Designing a minibinder for transcription elongation factor Spt5

The target is Spt5, a transcription elongation factor, from archaea of the TACK group. The sequence used here may cover just one domain.

Target sequence: MSTAAKASFYLVRTTIGQERSVAMIAEDRIKRANIPIKSIAVIEGMRGYIIVETDRPDVIDKAFYGIKHVRGVVAKKVSFSEIENFLVPRPSIEGIDVGDIVEIVAGPLKGLRGTITRVDKSKEEVTLELHETSYPLPITVHGDYVKVVEKAKKVS

The binding site combines the edge of a β-sheet with neighboring helices and loops. A 63-residue minibinder lays its first strand along that edge and rests its first helix beside it.

Starting binder: PIKVELSFMEDEVEEESLEEIFGLLGLIKIGVDLESIEFRMNEKSRKKAEKIFEKYKKEVENQ

Backbone model:
Amino acid sequence: MSTAAKASFYLVRTTIGQERSVAMIAEDRIKRANIPIKSIAVIEGMRGYIIVETDRPDVIDKAFYGIKHVRGVVAKKVSFSEIENFLVPRPSIEGIDVGDIVEIVAGPLKGLRGTITRVDKSKEEVTLELHETSYPLPITVHGDYVKVVEKAKKVS
Amino acid sequence: PIKVELSFMEDEVEEESLEEIFGLLGLIKIGVDLESIEFRMNEKSRKKAEKIFEKYKKEVENQ
């Protein structure tokens, strides 16, 4: 086959905030083991993902196996519209509603759960009451710092 | 400006591969400037990539 192979782009999921560290470790391994991956891109604002270019997507697992903070490989090719969706500003609170049970995923309260009492779309903040405090104190955090673990029953 | 870190594993990067990464990822359309790209590659390949980036920037601006 003399037709030039067209490289494709794939996503590797990472822990938010660890994108550059995962990319650097993978780069070292790829170079040392001569894994046929052409490039790695880390785009600011594309939280929890790095972009990998290869014409052999089956080797991506080999490149990232065992690296801390790798959460998975997205098997399908990445399109420009998918990249654009990550980078176009949109509320981080999409999918979070009053009454939802969330878990804090960053900061000193990481791991604690609470019930959403308010959603502020303009600031991208949510207010929640923690479940395991003896004193009811509402806290307000950026929506990126929580994940929904149980949806509230929807009202129609 | 959006910052991007690009790592290329090959010693000599083909022009077609660079055109695909700049065009497919749409970096120019999302506001990435050349100064915002950290190229992790040798000097020869970096200069080649910079020329291709500017080519694509002009093409996008002319649409």

All structures and outcomes here come from computer prediction, and none is a laboratory measurement. Each mutant is made from the best design so far and compared with it, and edits carry forward only where stated.

1. What happens when M9W puts a large aromatic ring in the loop after the binder's first strand? Result: The mutant ranks far worse. Binder M9 nestles among target E27, I30, K31, I37, K38 and I40, and its backbone hydrogen-bonds to that of K38. With tryptophan, the binder cannot be placed reliably. A pocket that takes flexible methionine probably has no room for so bulky and rigid a side chain.

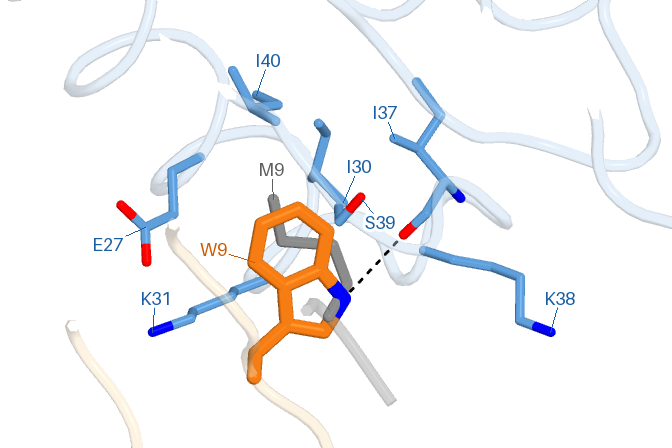
Binder edit M9W, with the old side chain in gray, the new one in orange and target residues, including E27, I30, I37 and I40, in blue. Dashes in these pictures mark polar contacts in a single prediction; a bond that most other predictions lack is treated as absent in the text.

2. How does L6F + L25F fare, with phenylalanine replacing leucine in both the binder's first strand and its first helix? Result: It is predicted to bind much more weakly. Binder L6 rests on target A41, while binder L25 fits against target F9, I51 and I83. The mutant has no dependable bound arrangement. Both edits keep the side chain hydrophobic, which suggests crowding, but either could be responsible.

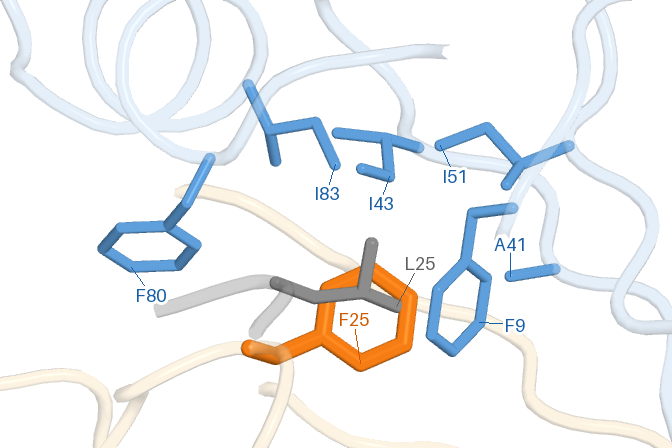
Binder edit L25F near target F9, I51 and I83.

3. What does the branched side chain of M9L do in the binder's loop? Result: The ranking is essentially unchanged. Leucine keeps methionine's packing partners except target K38, and the backbone hydrogen bond to K38 survives. Binder E10 now leans on that lysine. Leucine seems to fill the pocket adequately, but M9 stays.

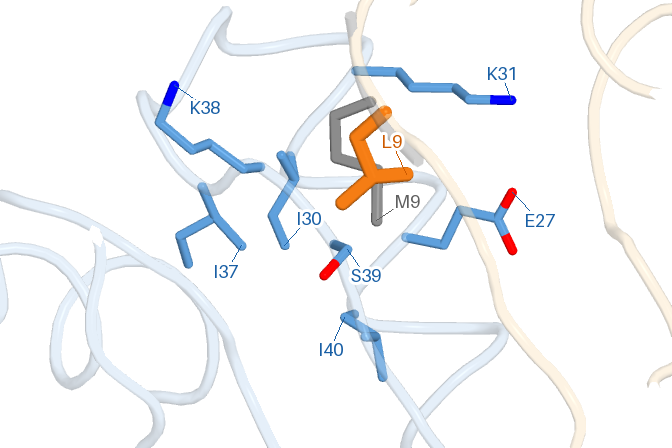
Binder edit M9L among target E27, I30, K31, I37 and I40.

4. What follows when E10W replaces the next loop residue, an acid, with tryptophan? Result: The edit is computed to be unfavorable. Binder E10 only grazes target K38, yet the mutant yields no trustworthy complex. Lost charge attraction or added bulk might matter, though so faint a contact does not explain the outcome.

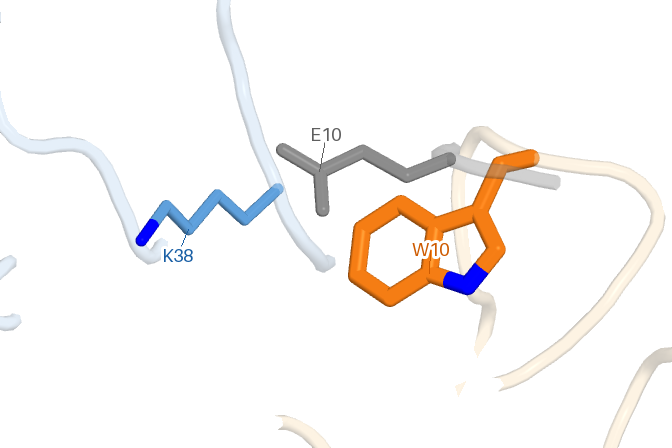
Binder edit E10W beside target K38.

5. How does the binder respond to S7I + I30L, in its first strand and the loop after its first helix? Result: Predicted binding stays about level. Binder S7 hydrogen-bonds to target E27. Isoleucine trades that bond for packing against target A23, E27 and I40, and keeps the backbone pairing with I40. Binder residue 30 lets go of target L87, which binder I2 now touches. These gains and losses may cancel.

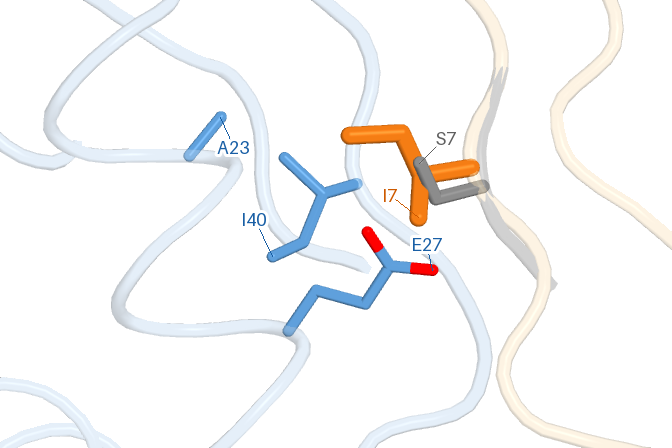
Binder edit S7I with target A23, E27 and I40.

6. What is the effect of R40Y, which removes a positive charge from a later binder loop? Result: The edit is computed to be neutral. Binder R40 forms a salt bridge with target E27, whereas tyrosine hardly reaches it. This particular bridge appears to contribute little.

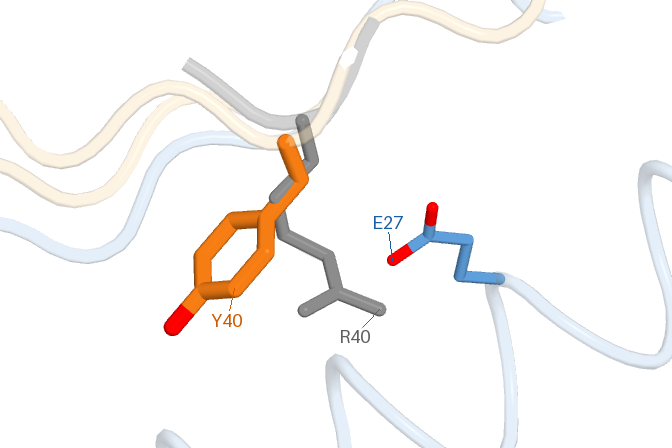
Binder edit R40Y near target E27.

7. Where does I21N + L25Y rank, with polar groups added to the binder's first helix? Result: It ranks worse. Binder I21 and L25 both lie against target F9, and L25 also meets target I51 and I83. After the edits, the binder's placement is uncertain. Burying an amide or a bulky phenol on this oily patch is plausibly costly, though the two effects cannot be separated.

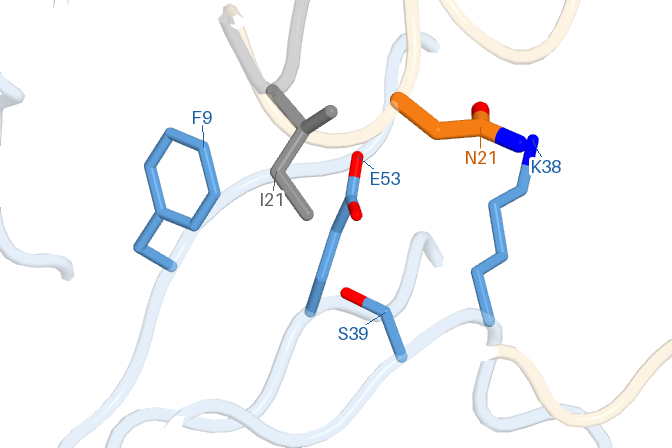
Binder edit I21N with target F9, K38, S39 and E53.

8. What comes of S7R + I30L, which pairs an arginine in the binder's strand with a leucine in its loop? Result: The mutant is predicted to bind more tightly and becomes the best design so far. Where serine made a hydrogen bond, binder R7 makes a salt bridge to target E27, and its long side chain lies along target A23 and M24. The backbone bond to target I40 remains, while binder R40 loses its bridge to E27. Binder L30 keeps contact with target L87 and adds F80 and E84. This comparison alone cannot divide the credit, and both edits carry forward.

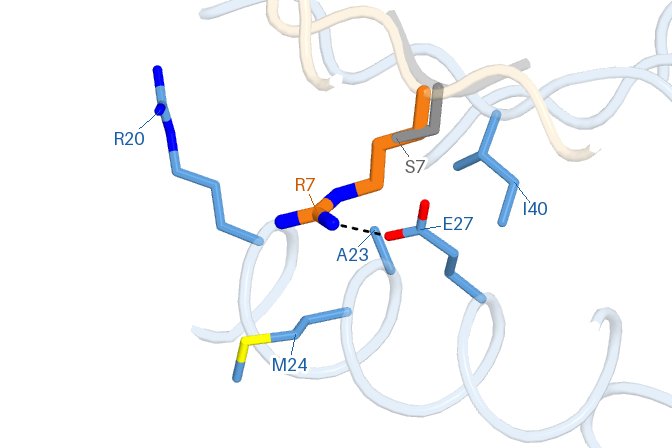
Binder edit S7R with target R20, A23, M24, E27 and I40.

9. Does it matter that L25I moves a side-chain branch in the binder's first helix? Result: The modelled interface deteriorates. Leucine reaches target F9, I51 and I83, but isoleucine settles against target I43 instead. Since the two are equal in size and similarly hydrophobic, shape is the likely cause.

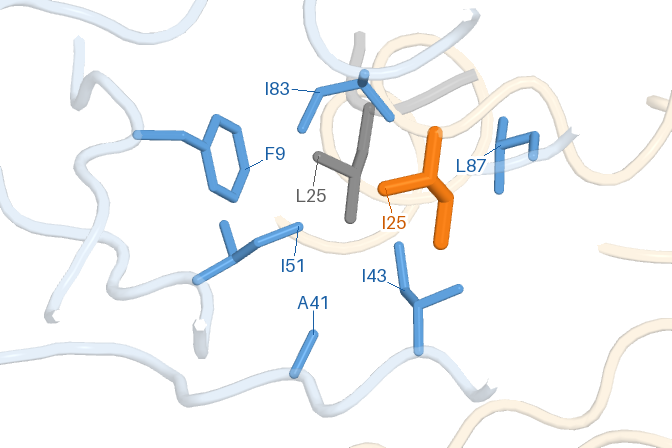
Binder edit L25I among target F9, I43, I51 and I83.

10. How does isoleucine serve in the binder's loop in M9I? Result: The edit is predicted to weaken binding. The backbone bond to target K38 holds, but contact with target I40 disappears. Elsewhere, binder I21 gains contact with target E53. Given that leucine is tolerated and tryptophan is not, the pocket seems to prefer a medium-sized side chain that does not branch next to the backbone.

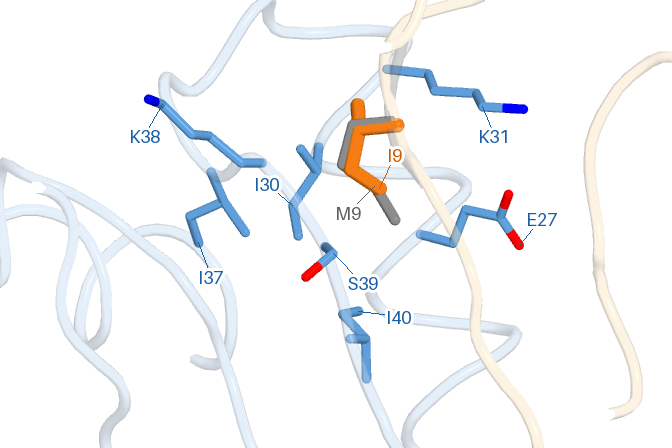
Binder edit M9I with target E27, I30, I37, K38 and I40.

11. What happens when L30I restores the binder's starting residue while R7 stays? Result: The mutant ranks about the same. Isoleucine still touches target F80 and L87, giving up only E84. Because the earlier gain survives this reversal, S7R is its likely source. The best design so far keeps L30.

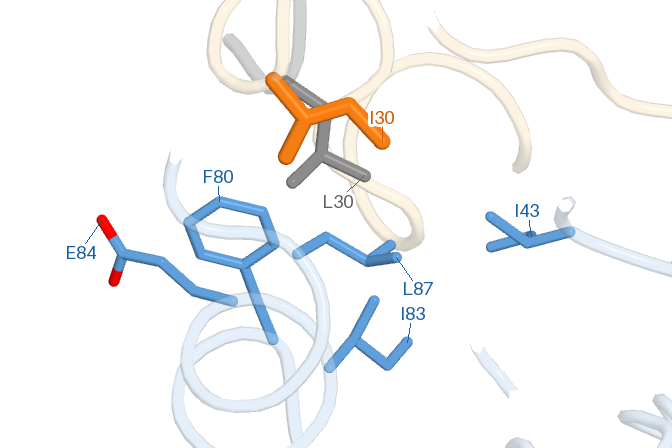
Binder edit L30I near target F80, E84 and L87.

12. What is the outcome of L24E, which places an acid on the binder's first helix? Result: The edit is predicted to strengthen binding greatly and is carried into a new best design so far. Before the edit, binder L24 merely brushes target F9 and F80. Glutamate sits against F9, while binder L30 loses contact with target E84. These small shifts do not explain so large a gain. A charged tip may suit a partly exposed position, but E24 shows no salt bridge to the target.

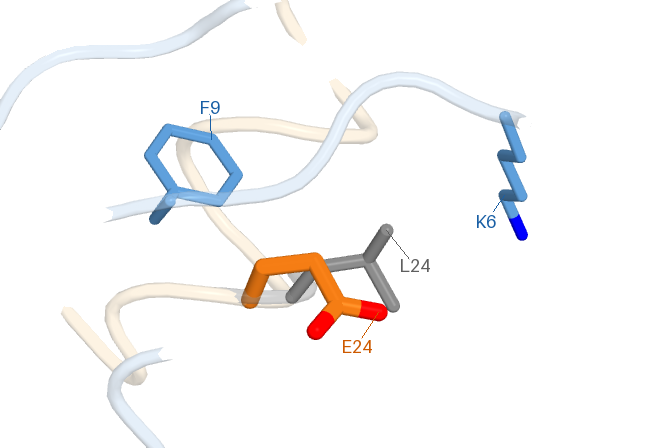
Binder edit L24E with target K6 and F9.

13. How does F8A + L30Y compare, with a ring removed from the binder's strand and another added to its loop? Result: The modelled interface deteriorates sharply. Binder F8 covers target S39, whereas alanine only skims target E27, K31 and K38, which may mean the strand has shifted. Binder Y30 keeps target L87 but exchanges F80 for E84. A new hydrogen bond from binder S17 to target E53 does not rescue the mutant, and neither edit can be blamed alone.

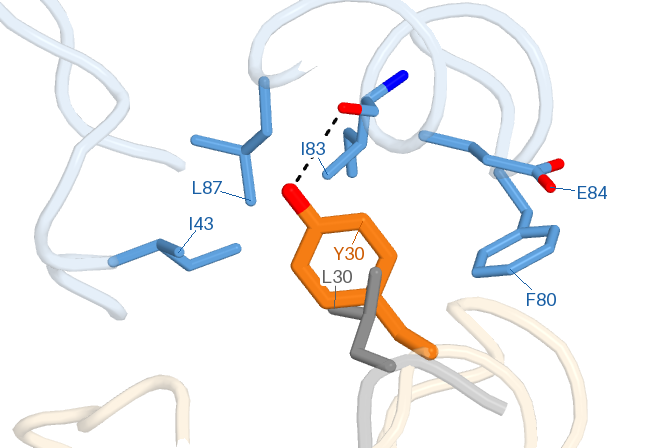
Binder edit L30Y near target F80, E84 and L87.

14. What does G26N do by adding a side chain just after the binder's first helix? Result: It is computed to be highly unfavorable. Asparagine rests on target F80, which glycine scarcely touches, and binder E20 gains a salt bridge to target K38. The contacts therefore do not account for the drop. Glycine can adopt backbone angles that strain most residues, so this turn may depend on it.

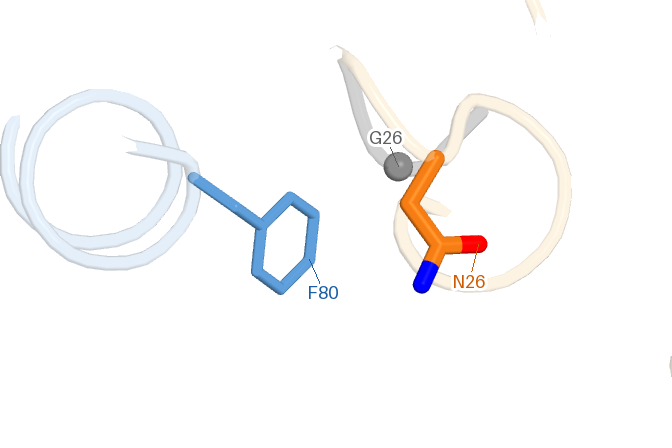
Binder edit G26N beside target F80.

15. How does E5F + K29W fare, with aromatic rings replacing charges in the binder's strand and loop? Result: The mutant ranks far worse. Binder F5 keeps glutamate's contact with target R20 and its backbone bond to V42, and adds packing against target A23, M24 and V42. Binder R7, however, loses A23 and M24. Binder W29 touches target F80 just as lysine does. Elsewhere, binder K3 gains a backbone hydrogen bond to target E44, and binder E20 a salt bridge to target K38. The new phenylalanine may displace R7, but the tryptophan could also be responsible.

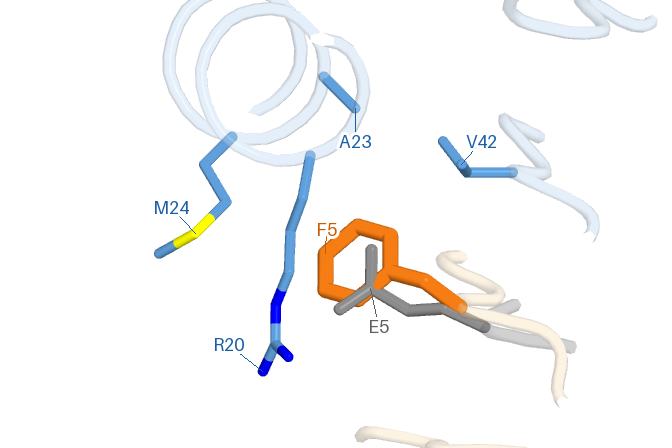
Binder edit E5F with target R20, A23, M24 and V42.

16. What is the effect of K3Y + V4R, where the binder's first strand begins? Result: The pair is predicted to weaken binding severely. Binder K3 lies against target E44 and pairs with its backbone, while binder V4 contacts target I43. No credible bound position emerges for the mutant. A long, charged arginine against hydrophobic I43 could unsettle the strand pairing, although neither edit is tested alone.

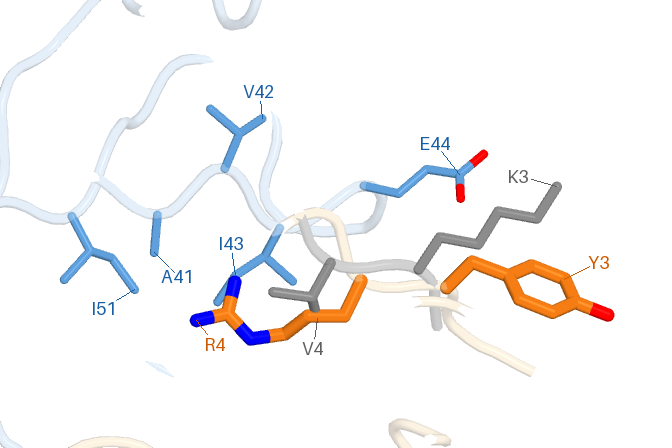
Binder edits K3Y + V4R with target V42, I43 and E44.

The best design overall is mutant 12, which carries S7R + L24E + I30L and ranks far better than the start. Its interface is predicted with confidence.

Final binder: PIKVELRFMEDEVEEESLEEIFGELGLIKLGVDLESIEFRMNEKSRKKAEKIFEKYKKEVENQ

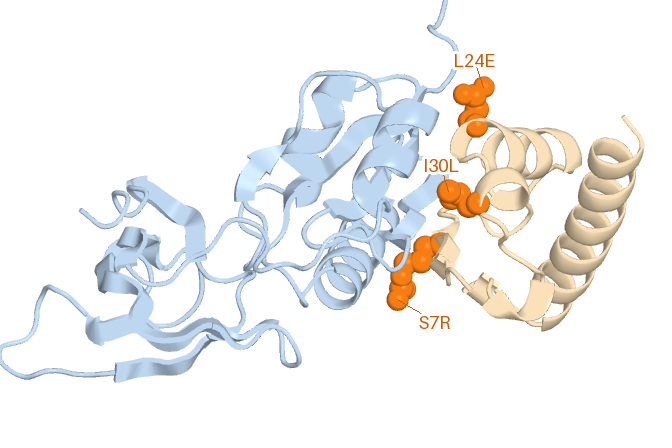
The whole final complex, with the target in pale blue, the binder in pale orange and the side chains that differ from the start as orange spheres.

Against this target, the predictions favor a binder that extends the β-sheet, with the backbones of binder residues 3, 5, 7 and 9 bonded to target E44, V42, I40 and K38. Along this stretch, they favor arginine at binder position 7, to lie across target A23 and M24 and pair with E27. Position 9 does best with methionine or leucine in the pocket around target I30, I37 and I40. Binder V4, L6 and F8 cover target I43, A41 and S39 and seem worth keeping, though each is changed only alongside another edit.

On the binder's helix, the predictions favor I21 and L25 against the hydrophobic patch around target F9, glutamate over leucine at position 24, and glycine at position 26 just beyond. Leucine or isoleucine at binder position 30 serves against target F80 and L87, and the salt bridge from binder R40 appears dispensable.

The predictions disfavor tryptophan at binder position 9 or 10, isoleucine at 9 or 25, and asparagine at 26. The paired edits also caution against new aromatic rings along the interface and polar groups on its hydrophobic patches. Added contacts alone are a poor guide, so each new side chain should be judged by its fit and by what it may displace.